# Editing a nanobody against an E. coli integrase

The target is a site-specific integrase from Escherichia coli, possibly a single domain of it.

Target sequence: MCAPNTIDTYARGVNDWLAFCHSVALTAAVAGRDTVALYVRSLHTGRQLAAATIRHRLTVVRLYNDWLCEEGIRERNPVRRGVWKTEGKEKLV

Starting nanobody, numbered sequentially along its chain: DVQLVESGGGLVQPGGSLRLSCAASGDKFRVFFYGWYRQAPGKQRELVATIFSRYLQDYADSVKGRFTISRDNAKNTVYLQMNSLRPEDTAVYYCNALVLNSGGWVKLYWGQGTLVTVSS

Predicted starting complex, target first:
């Protein structure tokens, strides 16, 4: 309930991630865990987004990469499942 | 561009069932995921269900156990099976889809809606 969970927020989240990958000369198909970590840092430090917003962006990136795996575009999701749930902390993967 | 076309709406008695379909068409696209929304008269549009994959779906609490979302990727089609319909399910139902286009970006598309009326 803190942020709307609409398709619009997913579209913005995926395109934000794609733009970030492009800014570091990578495609989403090859961006790894270190790229995800840089993205999260850019959201936190660079854009000063709230923790809840950053969590939503990571969820979107994770879902998008799950889909890339299902489509056969990549083998592994660079966003670790359950990192923020299992430890109860916002940690980079 | 991608077009979404809903079908399957109609008039049904309480306790009845309907199956909505939404077919995506266009040139060189892949659908990331679909959603179903509804808008009752005088109310805001609300999320009903989303489907990322055949194994990952989400539902509004008001429809859990009664509605089932599914997708057929070969046909680029999403379905909403609506069982045990109630008068409060009366609304225009809209599908949407988050689509990866040939340009490498995702874009959100909406259908025009299909009317579901549940009344005795």
């Amino acid at each position: 309930m803190c942020a709307p969970n609409t398709i619009d927020t997913y579209a913005r989240g995926v395109n934000d991630w794609l733009a970030f990958c492009h800014s570091v000369a990578l495609t989403a198909a090859v961006a790894g865990r270190d790229t995800v970590a840089l993205y999260v840092r850019s959201l936190h430090t660079g854009r000063q987004l709230a923790a809840a917003t950053i969590r939503h962006r990571l969820t979107v990136v994770r879902l998008y990469n799950d889909w890339l795996c299902e489509e056969g575009i990549r083998e592994r999701n660079p966003v670790r499942r359950g990192v923020w749930k299992t430890e109860g902390k916002e940690k980079l993967v | 561009d991608v077009q979404l076309v809903e079908s399957g709406g109609g008039l049904v008695q309480p306790g009845g069932s309907l199956r909505l379909s939404c077919a995506a068409s266009g040139d060189k696209f892949r659908v990331f995921f679909y959603g179903w929304y509804r808008q009752a008269p005088g109310k805001q549009r609300e999320l009903v269900a989303t489907i990322f994959s055949r194994y990952l779906q989400d539902y509004a609490d008001s429809v859990k156990g009664r509605f089932t979302i599914s997708r057929d990727n070969a046909k680029n089609t999403v379905y909403l099976q609506m069982n045990s319909l109630r008068p409060e399910d009366t609304a225009v139902y809209y599908c949407n889809a988050l689509v990866l286009n040939s340009g490498g970006w995702v874009k959100l598309y909406w259908g025009q809606g299909t009317l579901v009326t549940v009344s005795s």

No binder here has been made or tested, so all structures and binding effects are predictions.

## CDR1 and the hydrophobic face

Were the binder to carry V31W, how would it fare against the starting design? Likely worse. The binder's V31 in CDR1 hydrogen-bonds to target W67 through its backbone. Tryptophan has the same backbone, but its bulk may disturb the loop. The variant cannot be placed reliably on the target, so the cause is uncertain.

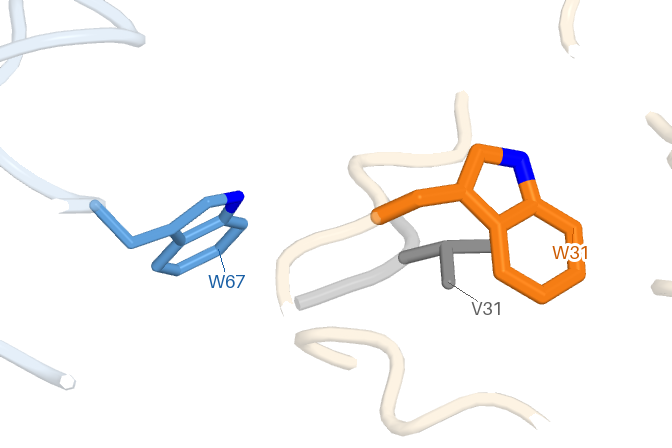
V31W is shown near target W67, with the old side chain gray, the new one orange and target residues blue. Only one of the repeated predictions is pictured each time, with dashes for its possible hydrogen bonds; the description keeps to bonds found in a majority of the models.

Is binding preserved in the F32R/S53G variant? No, it is predicted to fall sharply. The binder's F32 rests against target V14, L63, Y64 and W67, while S53 in CDR2 grazes target E70. No dependable pose emerges. Arginine probably suits that hydrophobic patch poorly, though glycine could also loosen CDR2.

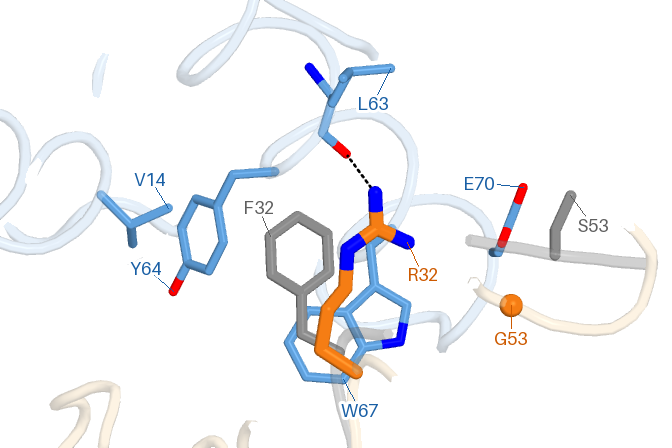
F32R/S53G is shown with target V14, L63, Y64, W67 and E70.

Is this binder improved by F33D/L98Y? It appears not; predicted binding is far worse. The binder's F33 lies against target I7 and Y10, and L98 in CDR3 against target Y10 and A11. The variant's placement is uncertain, but a buried charge, an oversized ring or both could spoil this nonpolar fit.

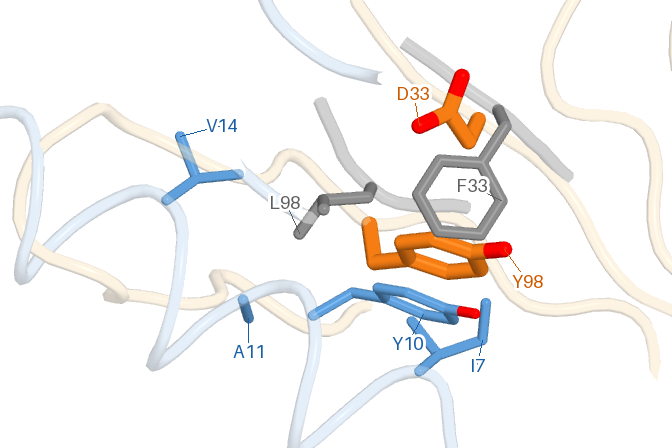
F33D/L98Y is laid onto the earlier design's pose, with target I7, Y10, A11 and V14.

Does the F33L/L98F variant gain or lose affinity? It is predicted to lose affinity, again without a trustworthy pose. Both side chains remain hydrophobic, but the ring and the leucine trade places. This suggests that shape matters around target Y10, although neither edit can be blamed alone.

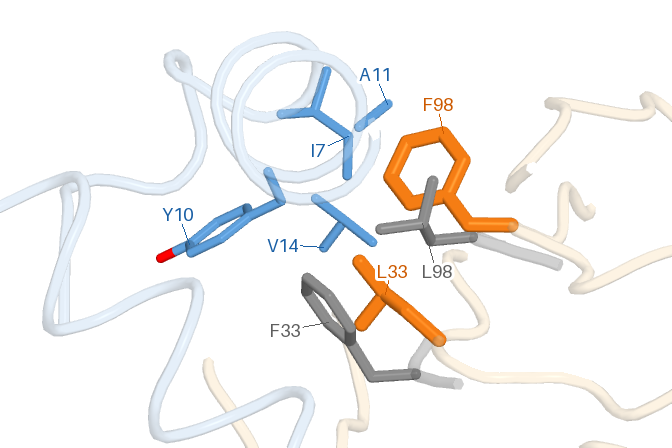
F33L/L98F is shown with target I7, Y10, A11 and V14.

## CDR3 and its neighbouring loops

True or false: does L100T/G104Y make the binder weaker? False; predicted binding barely shifts. Threonine keeps the contact that the binder's L100 makes with target W67. G104 only brushes target L18, whereas tyrosine reaches target H22. Meanwhile the binder's W105 leaves target N15, L18 and A19, so gain and loss may cancel.

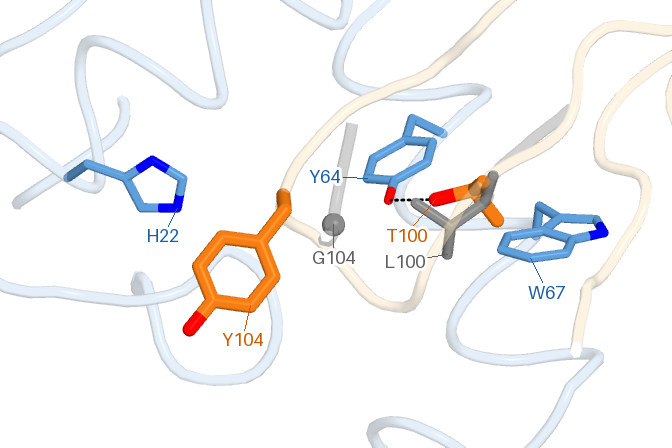
L100T/G104Y is shown with target H22, Y64 and W67.

Is F32I/G103D tolerated without loss of affinity? Yes, predicted affinity even improves greatly, and this design becomes the running best. Isoleucine keeps target Y64 and W67 but gives up V14 and L63. The binder's F33 now reaches target L63, while its framework Y37 leaves target I7. A smaller residue 32 may let F33 settle in. Binder position 103 makes no lasting contact before or after, yet aspartate could affect the loop, so the credit belongs to the pair.

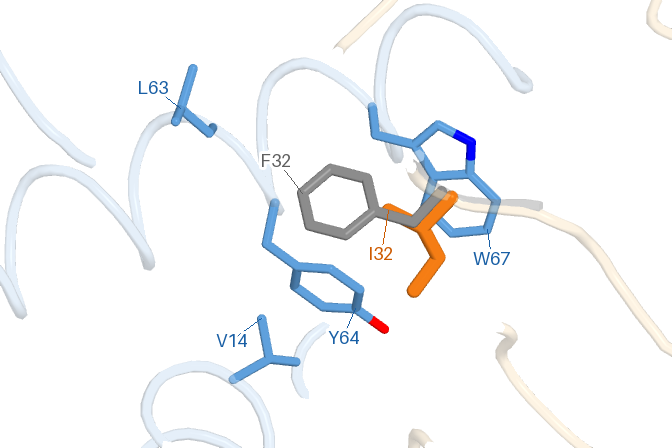
F32I is shown with target V14, L63, Y64 and W67.

With S53L/L98R, how would the binder compare with the running best? It would likely be far worse. In the running best, S53 hydrogen-bonds to target E70, and L98 sits against target I7, Y10 and A11. Leucine cannot make that side-chain bond, and arginine brings charge to a nonpolar site. Either may contribute, but the variant has no reliable pose to check.

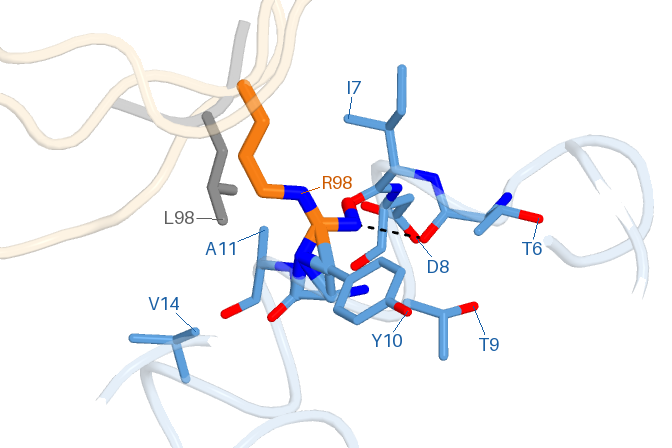
L98R is shown with target residues T6 through A11 and V14.

Does the F33L/G104Y variant preserve binding? No, predicted binding is reduced. Binder position 33 keeps target Y10 but trades L63 for I7. Y104 again reaches target H22, and the binder's R30 gains target I73. However, its W105 loses target L18 and A19, and its L108 loses target D8. Both designs containing F33L fare worse, which hints that the ring matters without isolating it.

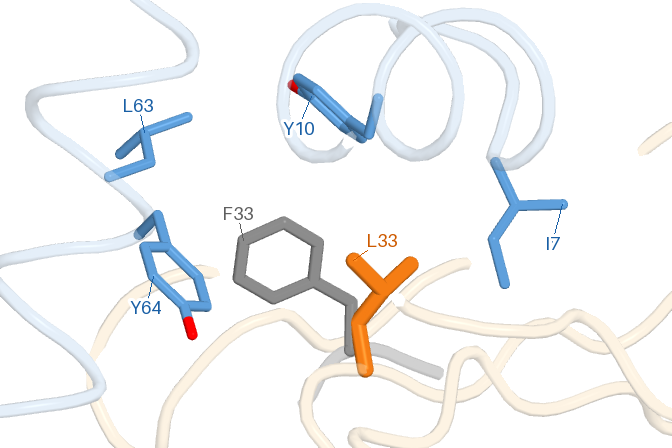
F33L is shown with target I7, Y10, L63 and Y64.

Does I32L/W105Y improve this binder? It appears not; predicted binding is about the same. Leucine meets target Y64 and W67 as isoleucine does, suggesting that either aliphatic shape serves. Tyrosine in CDR3 holds target N15 and L18 but misses A19, and the binder's L100 slips off target W67, with little apparent cost.

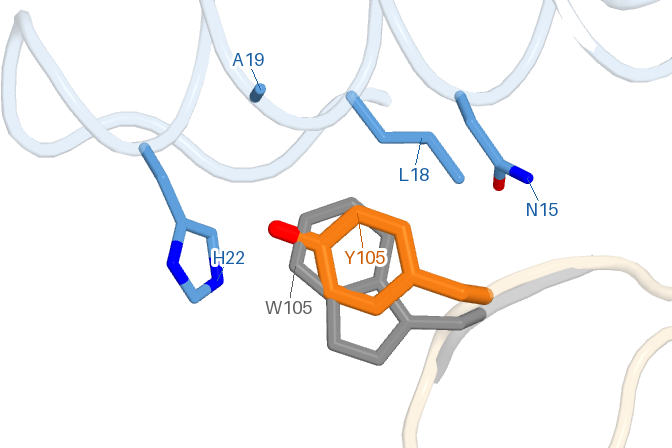
W105Y is shown with target N15, L18, A19 and H22.

## CDR2 and the edge around E70 and E71

Is affinity gained or lost with F52P? It is predicted to be lost. The binder's F52 covers target Y10 and L63, while proline makes no stable contact. The binder also loses the V31 backbone bond to target W67 and the F33 contact with target L63, although R30 picks up target I73. The ring seems to support its neighbours as well as touching the target.

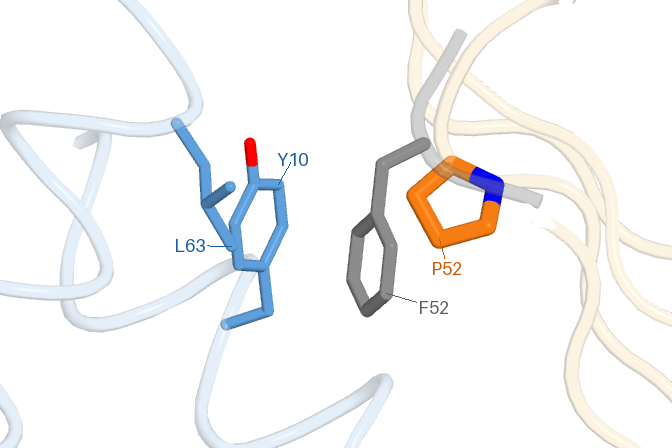
F52P is shown with target Y10 and L63.

True or false: does F52I weaken the binder? True, according to the prediction. Isoleucine loses target Y10 and only skims L63, and the binder's F33 again parts from target L63. Together with the proline result, this suggests that position 52 needs the reach and flat face of a ring.

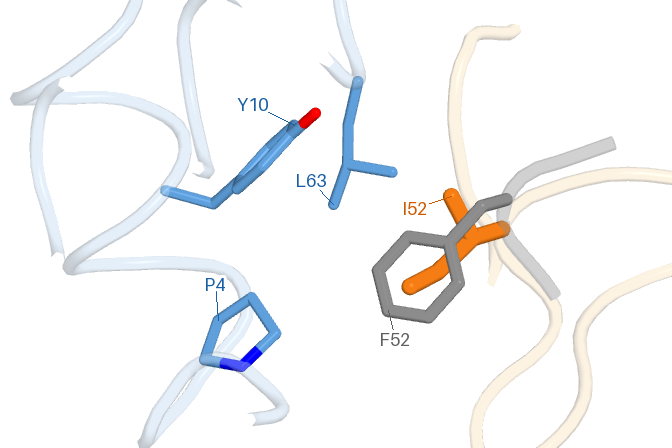
F52I is shown with target P4, Y10 and L63.

Can the binder take R30H/V31I without losing affinity? No, the predicted loss is large. Histidine still touches target W67, but arginine's salt bridge to target E71 disappears, as expected of a shorter, mostly neutral side chain. Isoleucine keeps the backbone bond to target W67, while the binder's F33 loses target L63. The missing charge is a plausible cause, though V31I may contribute.

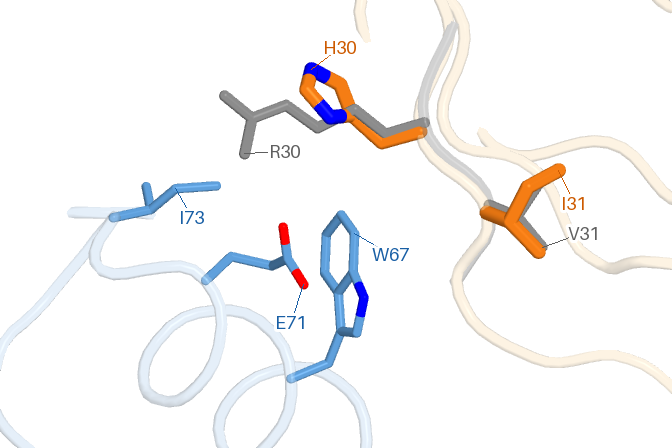
R30H/V31I is shown with target W67, E71 and I73.

Were the binder to carry Y55F, how would it fare? Likely on par with the running best. This CDR2 position makes only glancing contact with target E70 in both forms, so the tyrosine hydroxyl seems to add little.

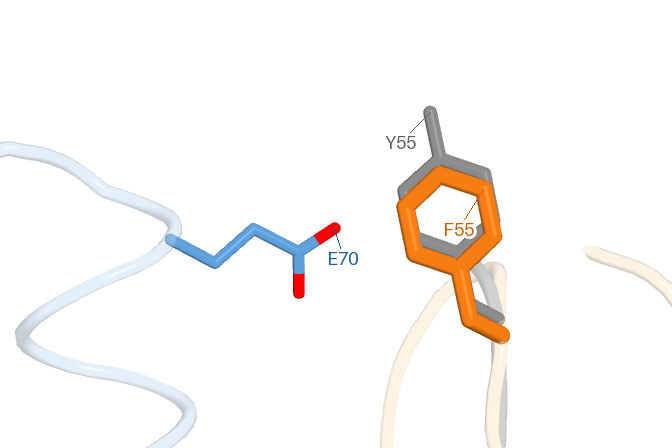
Y55F is shown with target E70.

## The flanks of CDR3 and the interface rim

Is binding preserved in the L108V variant? It is predicted to be preserved and improved, so this design becomes the running best. The binder's L108 touches target I7 and D8, whereas valine keeps only I7. Drawing a nonpolar group away from an acidic residue may help, but no new contact explains the gain.

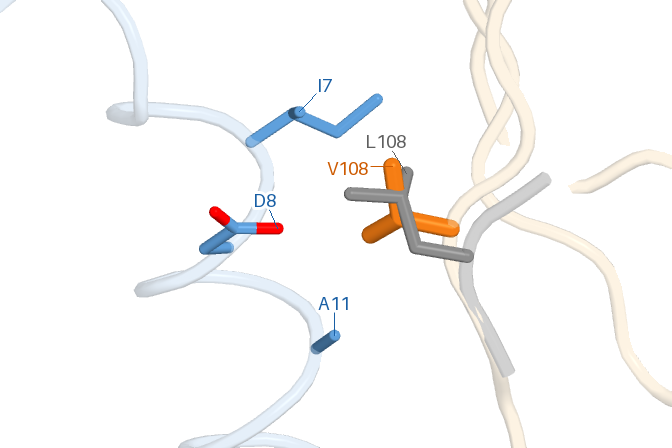
L108V is shown with target I7, D8 and A11.

Is this binder improved by L100Y? It appears not; predicted binding worsens. Tyrosine keeps target W67 and adds Y64, but the binder's F33 moves from target L63 to I7. The larger ring may disturb the packing next door by more than its added contact is worth.

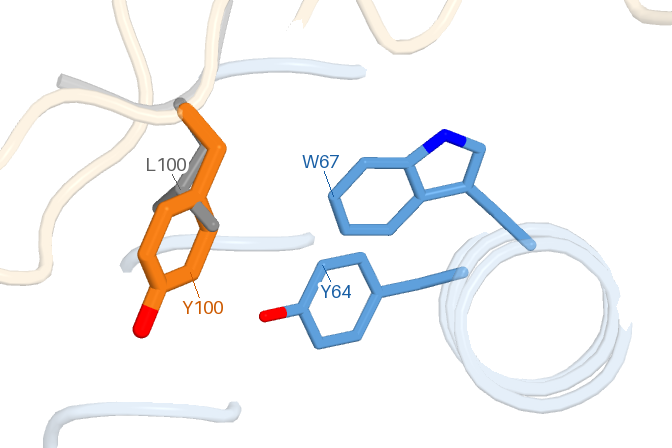
L100Y is shown with target Y64 and W67.

Does the R30K/W105Y variant gain or lose affinity? Neither; predicted affinity is essentially unchanged. Like arginine, lysine lies against target W67 and forms a salt bridge with E71, which supports a role for a long, positive side chain here. The binder's Y105 again keeps target N15 and L18 while giving up A19.

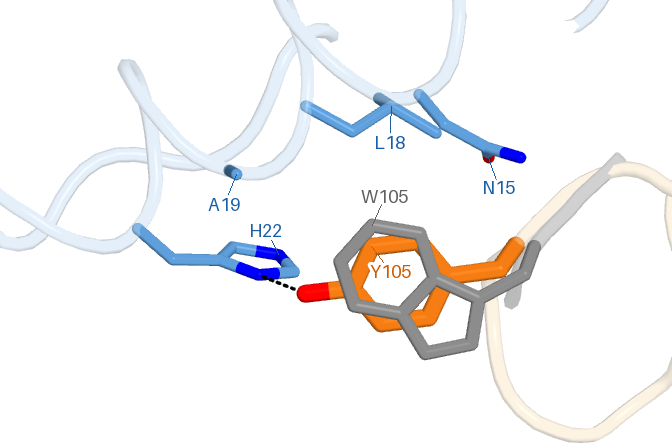
W105Y is shown with target N15, L18, A19 and H22.

True or false: does S53R/W105H make the binder weaker? True, it is predicted to be much weaker. Where serine only grazes target E70, arginine forms salt bridges with D66 and E70 and presses against W67. Histidine, however, has no steady hold on target N15, L18 or A19, and the pose shifts. The binder's F33 trades target L63 for I7, F52 trades target Y10 for W67, and V106 loses target A11. Either edit could drive the shift, and the new salt bridges do not make up for it.

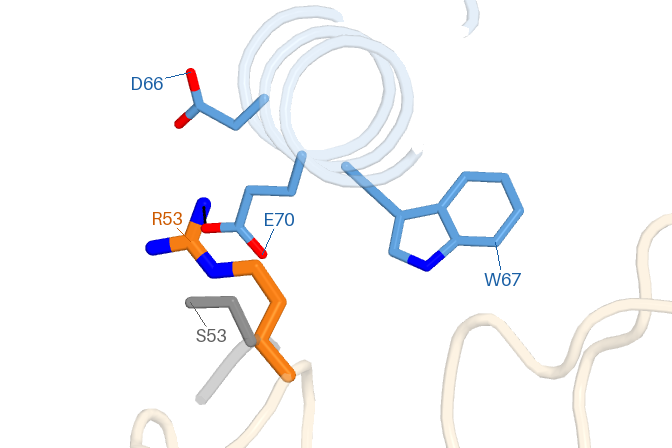
S53R is shown with target D66, W67 and E70.

## What the target wants

The best design overall carries F32I/G103D/L108V and is predicted to bind far better than the start, with a confidently modelled interface.

Final sequence: DVQLVESGGGLVQPGGSLRLSCAASGDKFRVIFYGWYRQAPGKQRELVATIFSRYLQDYADSVKGRFTISRDNAKNTVYLQMNSLRPEDTAVYYCNALVLNSDGWVKVYWGQGTLVTVSS

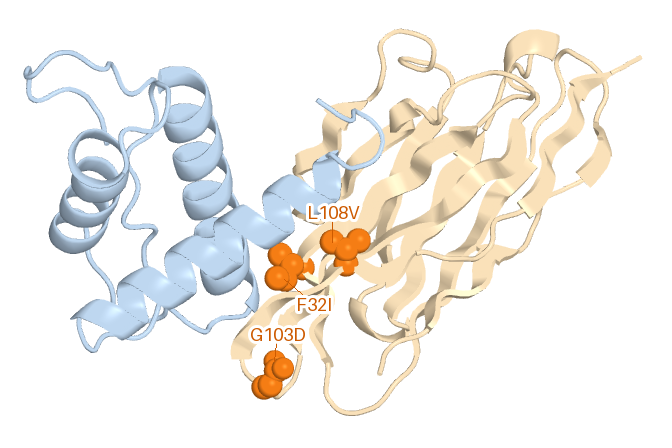
The final complex is shown with the target pale blue, the binder pale orange and the side chains that differ from the start as orange spheres.

The predictions favor a closely fitted hydrophobic core. That means phenylalanine at binder positions 33 and 52, against target Y10 and L63, and isoleucine or leucine at 32, against target Y64 and W67. D103 comes with the improvement at 32, and its own role is unresolved. Every design that loses the contact between binder F33 and target L63 fares worse.

In CDR3, they favor leucine at 98 on target I7, Y10 and A11, a modest side chain at 100 on target W67, and valine at 108 on target I7. Tryptophan or tyrosine at 105 covers target N15 and L18. Binder position 30 appears to want arginine or lysine for target E71, and the backbones of binder V31 and V106 bond to target W67 and N15.

The predictions argue against charge at binder positions 32, 33 and 98, bulky rings at 31, 98 and 100, and removing the ring at 33 or 52, though several of these edits appear only in pairs. They give no reason to add contacts or salt bridges at the expense of the existing core.